The target is a phosphoesterase from Bacillota, and the sequence used here may represent just one domain of the protein.

Target sequence: MKIGAISDTHGDFRAIREALKRLDDIDLLLHAGDFYEDAQRIQESLDIRVVSVVGNCDYMVRGPAEEMMAVGGRRIYLTHGHLYQVKKNLVLLVERAKSLGAHCVVFGHTHVPLVSHVDGLLLVNPGSPSTPRSGTKRACAVLDVAQGSLKAKTIYLDEDN

The binding site centres on an exposed strand edge, flanked by loops and helices. The binder is a 63-residue miniprotein.

Starting binder sequence: MIEVYAYWDPDGFLVFEFRDENGDLREAMYPYPRNLSRESIREIAREYFERNFPGLSYRLRIQ

Computed backbone of the complex, before any changes:
Amino acid sequence: MKIGAISDTHGDFRAIREALKRLDDIDLLLHAGDFYEDAQRIQESLDIRVVSVVGNCDYMVRGPAEEMMAVGGRRIYLTHGHLYQVKKNLVLLVERAKSLGAHCVVFGHTHVPLVSHVDGLLLVNPGSPSTPRSGTKRACAVLDVAQGSLKAKTIYLDEDN
Amino acid sequence: MIEVYAYWDPDGFLVFEFRDENGDLREAMYPYPRNLSRESIREIAREYFERNFPGLSYRLRIQ
Repeated sequence: MKIGAISDTHGDFRAIREALKRLDDIDLLLHAGDFYEDAQRIQESLDIRVVSVVGNCDYMVRGPAEEMMAVGGRRIYLTHGHLYQVKKNLVLLVERAKSLGAHCVVFGHTHVPLVSHVDGLLLVNPGSPSTPRSGTKRACAVLDVAQGSLKAKTIYLDEDN
Repeated sequence: MIEVYAYWDPDGFLVFEFRDENGDLREAMYPYPRNLSRESIREIAREYFERNFPGLSYRLRIQ
């Protein structure tokens, strides 16, 4: 099972379309917020399920702050991260993910791509396809969920795969 | 028909627990206080399912 991840799209549909071209053949798309409504517009153009959460800039719409999905025998936790101070460190986010029994957390907010492991938890930040943090590149991510494995990689939009 | 269970988890989040159209277990979570009226819970659920599952029916069970 192949899962696309995108975040912090901030209404830039040119960048979103570029990211979606690189996320070819995915079974599920996760959008980690900023903006929740971008995910709704993406859903209108895709036959696959898009799962999304509100970010810190989504003050005009009422949506979930967190989503948990049980797919492929794995619990994947989606949140923007702003409730857990992820710009400072990941301690609170990791604690919340553990309390939920998550195998993987997909988050955003920092606009910085990340794929890392902490205490057996896979942490994925897809970065931003439109507004990457200074010193980083436009990005999204792909997760591969298979029997006995859970892997992720960053996809940089300005590079060949 | 999606069967939806609404409850608060131990950390104080309002949870909508359901299986989606693919049979996958989902939990949508809101950081709202326990003193929400049942009417407010129904309204939040309606907004969620109308937006994320348009055209699909659901049944909400508040626990």

The binder's third strand pairs with the target strand running from A65 to V71 through backbone hydrogen bonds. Its helix lies against the target loop containing R62, G63 and P64, while its acidic side chains meet target R49, R62, R75 and R96. All structures and binding outcomes described here are computed, not measured.

The starting design serves as the current lead, and the first mutant carries E21I. Binder E21 sits in a loop and forms a salt bridge with target R49. Predicted affinity is essentially unchanged, so the replacement is not kept. Isoleucine makes no lasting target contact, while binder R51 gains hydrogen bonds to target Y36 and S52. The salt bridge appears dispensable, or its loss is offset elsewhere.

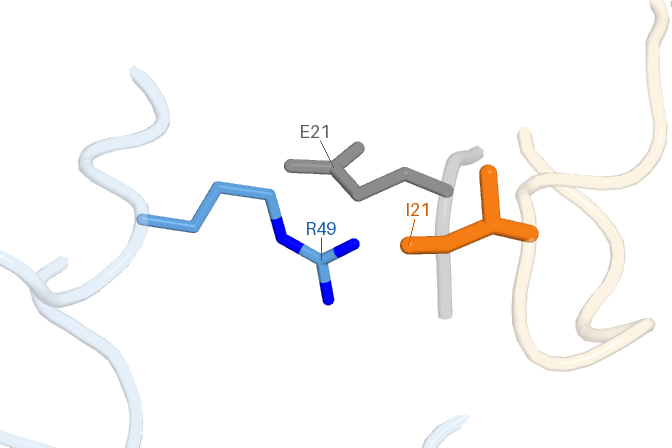
E21I near target R49, with the old side chain in gray, the new one in orange and target residues in blue. The close-ups each come from a single predicted structure, whose polar contacts are dashed; the text counts only contacts that most of the models share.

Y30R replaces a third-strand tyrosine that rests against target G63 and P64. The mutant comes out far behind in the prediction, and the model cannot place it reliably. Glycine and proline offer a surface that suits a flat ring, which a flexible, charged arginine probably covers poorly.

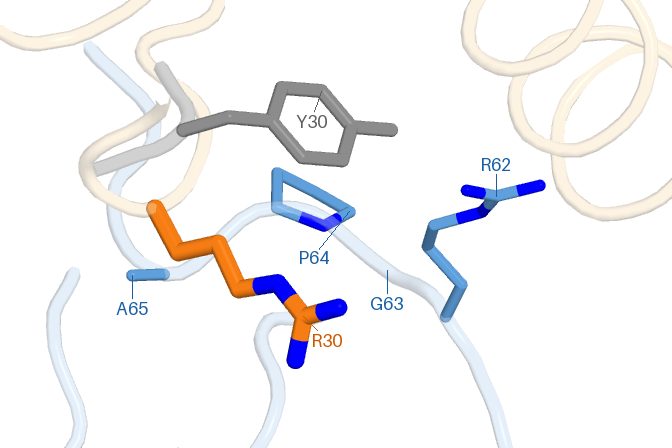
Y30R, overlaid on the current lead's pose, beside target R62, G63, P64 and A65.

E27D+M29S alters the same strand. Binder E27 pairs with and packs against target M68 and forms a salt bridge with R75. Binder M29 makes backbone hydrogen bonds to target A65 and E66 and nestles against E66, E67, M68 and L100. Predicted affinity decreases sharply, and no dependable binding geometry emerges. Lost methionine packing is a plausible cause, although the two replacements cannot be separated.

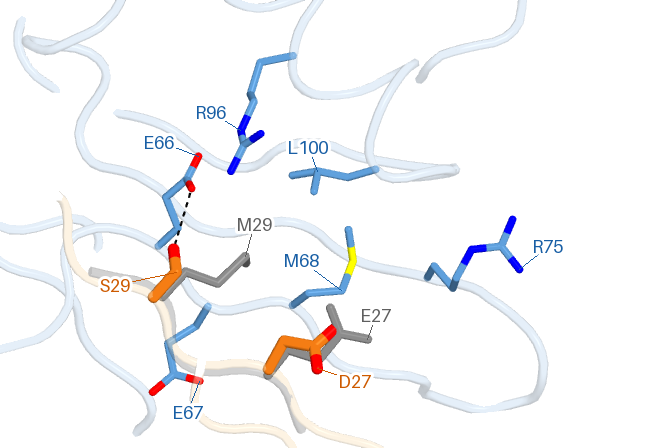
E27D+M29S with target E66, E67, M68, R75, R96 and L100.

In the binder helix, Y48R replaces a tyrosine that lies against target P64 and E67 and hydrogen-bonds to E67. This mutant scores far below the current lead, with its position on the target uncertain. Arginine could in principle pair with glutamate, but that opportunity apparently does not make up for the tyrosine's fit.

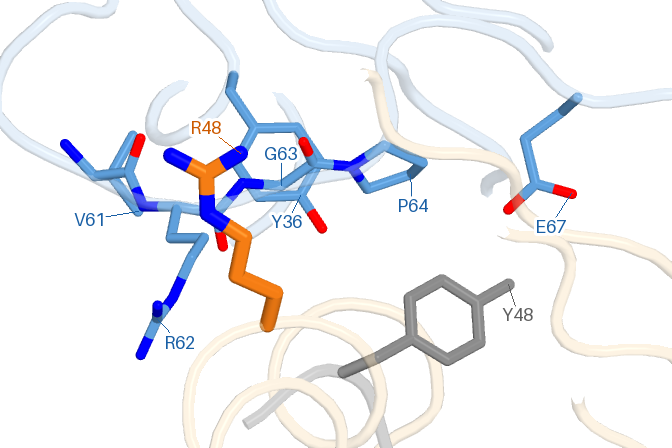
Y48R, overlaid on the current lead's pose, among target Y36, R62, P64 and E67.

E21T returns to the binder loop glutamate that pairs with target R49. The mutant comes out ahead in the prediction and becomes the current lead. Threonine itself makes no persistent contact, but binder D20 and D24 now form salt bridges with R49, and binder N22 packs against it. Isoleucine also removes the glutamate, without benefit, so the gain may reflect a loop arrangement that threonine favors.

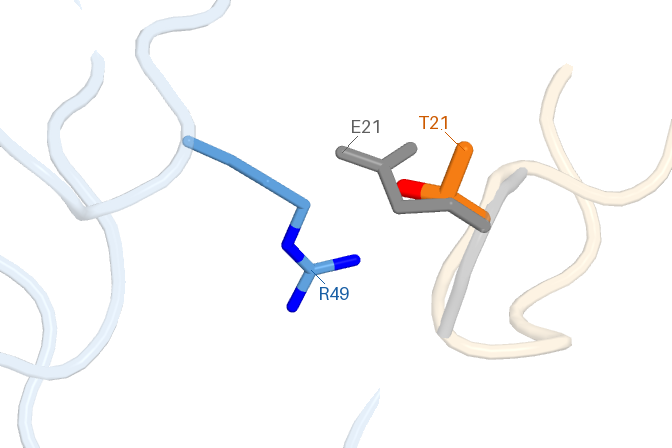
E21T near target R49.

With T21 in place, R26I+E27D changes neighbors on the third strand. Binder R26 lies across target V51 and M69 and forms a salt bridge with E67, while binder E27 contacts target M68 and R75. By the model, the mutant is much less likely to bind, and it has no well-defined placement. Losing arginine's reach and charge could be responsible, as could aspartate's poor suitability for strands.

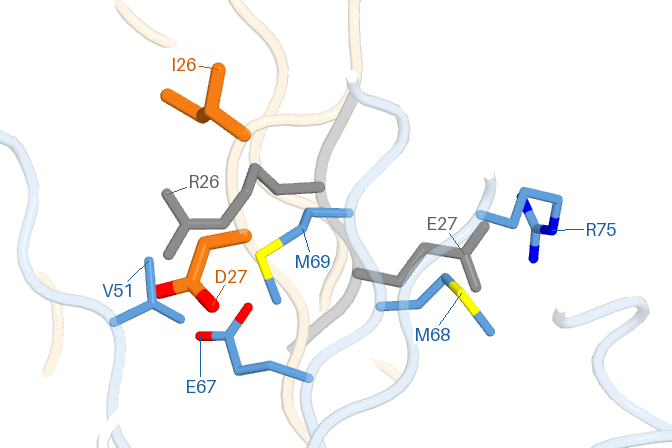
R26I+E27D, overlaid on the current lead's pose, with target V51, E67, M68, M69 and R75.

D11S+Y48G combines a loop replacement with one in the helix. Binder D11 forms a salt bridge with target R96 and a hydrogen bond to S99, and binder Y48 contacts target P64 and E67. Predicted affinity decreases. Serine hydrogen-bonds to R96, whereas glycine holds no stable contact. The missing ring probably contributes, though the contacts do not explain why the penalty is milder than for Y48R.

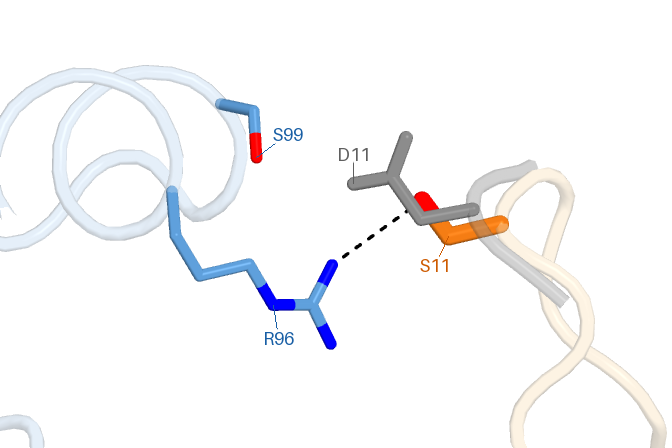
D11S beside target R96 and S99.

R26A+E47K replaces the binder arginine that touches target V51, M69 and E67, together with a helix glutamate that packs against and pairs with target R62. The mutant falls far behind in the prediction, and no convincing complex results. Alanine cannot span the arginine's contacts, and lysine would face a like charge, so either replacement could be costly.

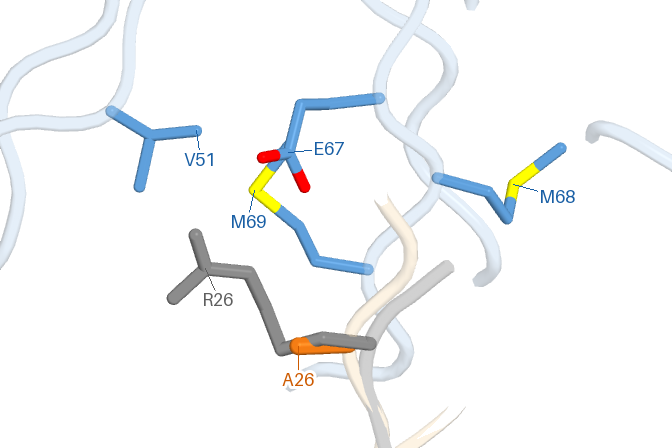
R26A, overlaid on the current lead's pose, with target V51, E67, M68 and M69.

D24T changes a third-strand aspartate that forms a salt bridge with target R49 and leans on V71. It scores below the current lead. Threonine only grazes target M69, A70 and V71. Binder D20 and N22 also lose their contacts with R49, although binder T21 and N52 gain hydrogen bonds to it. This suggests that neutral partners serve R49 less well than the acidic cluster.

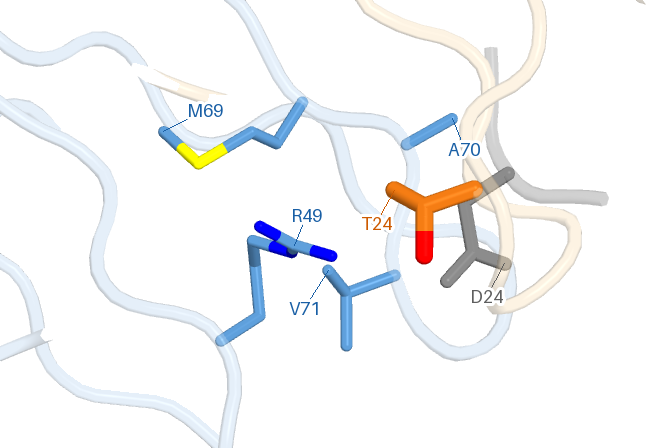
D24T with target R49, M69, A70 and V71.

Y48H puts histidine in place of the helix tyrosine that contacts target P64 and E67. Predicted affinity decreases greatly. Histidine still touches P64 but loses both the packing and the hydrogen bond to E67. Together with the arginine and glycine mutants, this points to a need for tyrosine's length and hydroxyl.

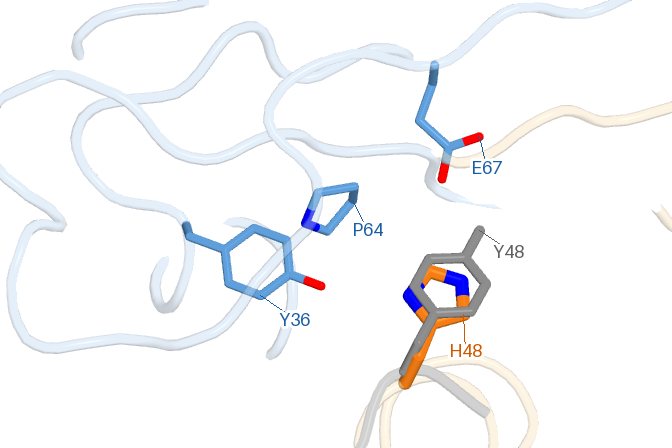
Y48H with target Y36, P64 and E67.

On the binder's second strand, F13N replaces a phenylalanine resting on target E66 and R96. The mutant scores level with the current lead and is not carried forward. Asparagine only brushes those residues, so the ring's packing seems to contribute little.

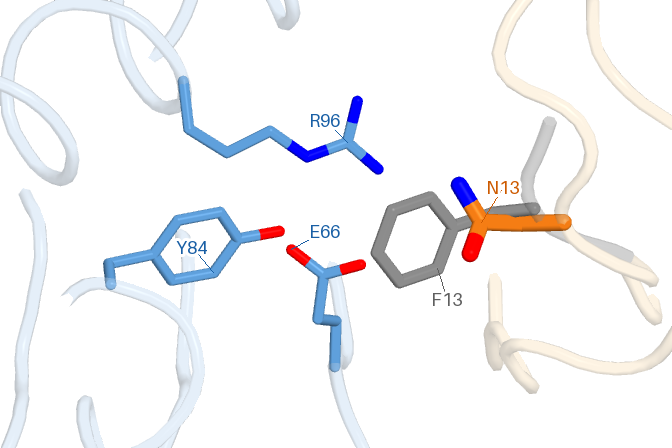
F13N with target E66, Y84 and R96.

D9E+D20W alters aspartates on the binder's first and second strands, which form salt bridges with target R96 and R49, respectively. The model finds this mutant much less likely to bind and gives it no trustworthy orientation. Tryptophan removes a charge and adds bulk near R49, while the longer glutamate may align poorly with R96. Their separate effects are unknown.

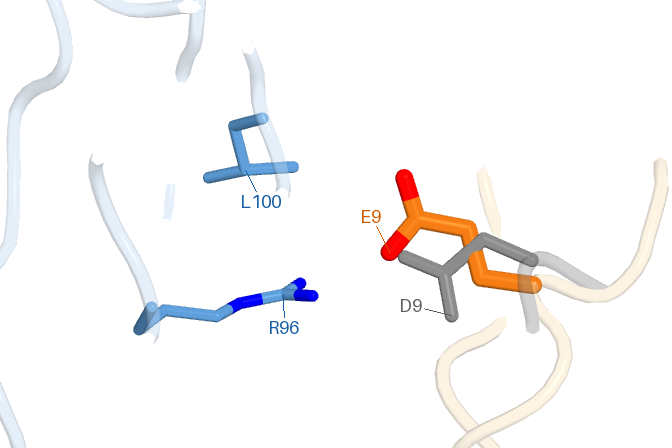
D9E, overlaid on the current lead's pose, near target R96 and L100.

R26M+E43Q replaces the strand arginine contacting target V51, M69 and E67, and a helix glutamate paired with target R62. It scores far below the current lead, and its docking is unresolved. Both new side chains retain much of the original length but lack charge, suggesting that at least one of these salt bridges matters.

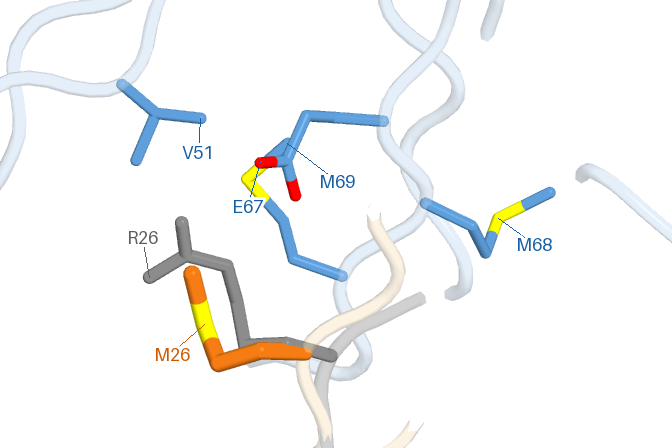
R26M, overlaid on the current lead's pose, with target V51, E67, M68 and M69.

N22T changes the binder loop asparagine that lies against target R49. Predicted affinity decreases steeply. Threonine keeps the packing and even adds a hydrogen bond to R49, so the contacts do not explain the result. Its branched side chain might strain the turn.

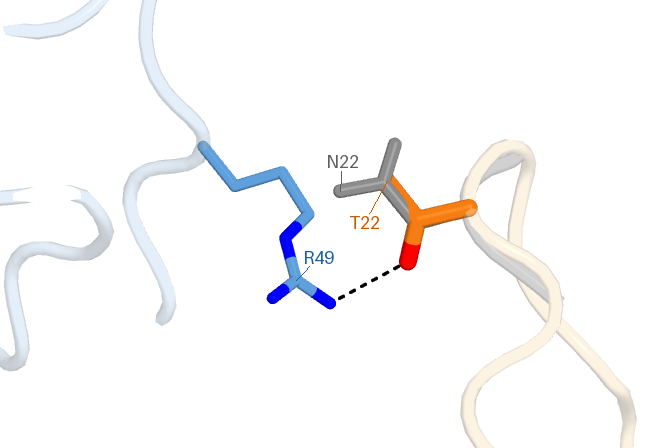
N22T beside target R49.

Y30H revisits the strand tyrosine covering target G63 and P64. The mutant comes out far behind in the prediction. Histidine touches the same residues, but binder I44 loses contact with target R62, and binder D11 with target S99. As with Y30R, a more polar side chain seems a poor substitute for the broad tyrosine ring.

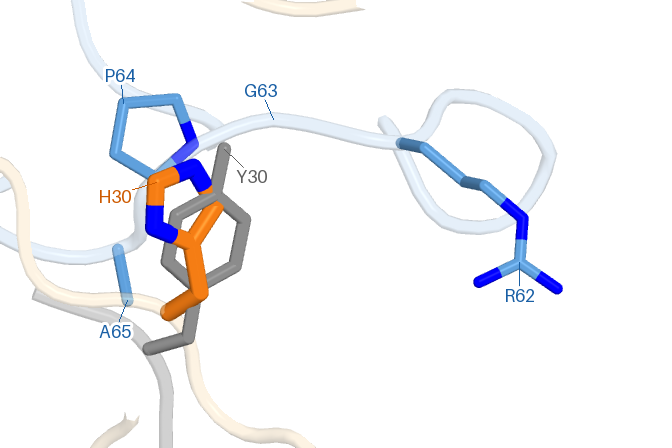
Y30H with target R62, G63, P64 and A65.

E27I replaces the strand glutamate that contacts target M68 and forms a salt bridge with R75. Predicted affinity holds about steady, and the current lead stays. Isoleucine preserves the backbone pairing and packing with M68, so the charge appears optional. Elsewhere, binder R51 gains contacts while binder N22 and D24 disengage from target R49, changes that may cancel out.

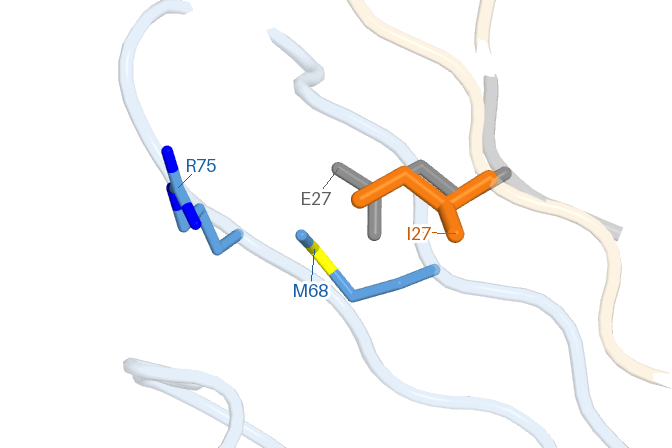
E27I with target M68 and R75.

N22Y+E27L changes both the loop asparagine touching target R49 and the glutamate touching target M68 and R75. Predicted affinity increases, making this mutant the current lead. Tyrosine packs against R49, leucine keeps the pairing and packing with M68, and binder R51 now touches target Q40. An aromatic ring suits arginine's flat charged group, and leucine suits nonpolar methionine, but neither replacement can be credited alone.

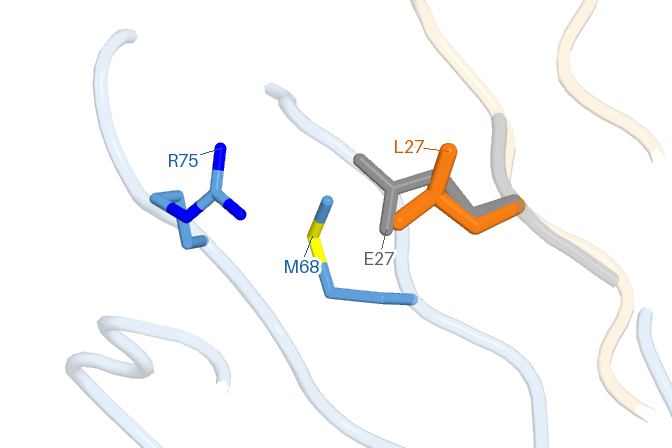
E27L with target M68 and R75.

On this background, D11G removes the loop side chain that contacts target R96 and S99. By the model, the mutant is about as likely to bind as the current lead, and it is not kept. Glycine makes only glancing contact with R96. This tolerance suggests that Y48G accounts for most of the penalty in D11S+Y48G.

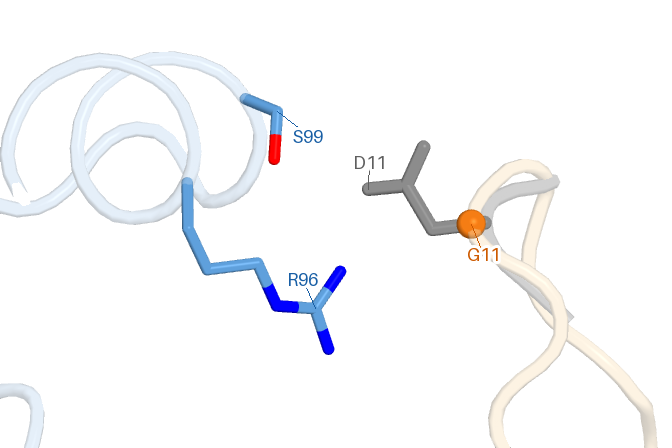
D11G near target R96 and S99.

The best design overall carries E21T+N22Y+E27L. It comes out far ahead of the starting design in the prediction, and its interface is modelled with confidence.

Final binder sequence: MIEVYAYWDPDGFLVFEFRDTYGDLRLAMYPYPRNLSRESIREIAREYFERNFPGLSYRLRIQ

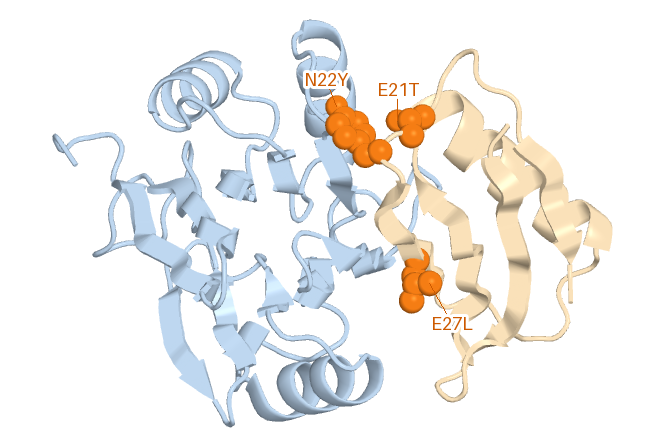
The whole final complex, with the target in pale blue, the binder in pale orange and the side chains that differ from the start as orange spheres.

For this target, the predictions favor a binder strand that pairs with the exposed edge through positions 25, 27 and 29, supported by tyrosines at binder positions 30 and 48 over target G63, P64 and E67. They also favor retaining binder R26 and M29 for their long, well-packed side chains, and acidic partners for the target's arginines: binder D20 and D24 for R49, E43 and E47 for R62, and D9 for R96. Apart from D24, the evidence for that group comes from paired replacements. The preferred binder loop has threonine at 21 and tyrosine at 22, accompanied by leucine at 27 against target M68.

Binder positions 11 and 13 appear tolerant, and position 27 does not need a charge. The changes to avoid, by the model, are exchanging the tyrosines at 30 or 48 for smaller or charged residues, placing threonine at 22, shortening the central strand's side chains, and neutralizing or reversing the charges that the final design presents to target R49, R62 and E67.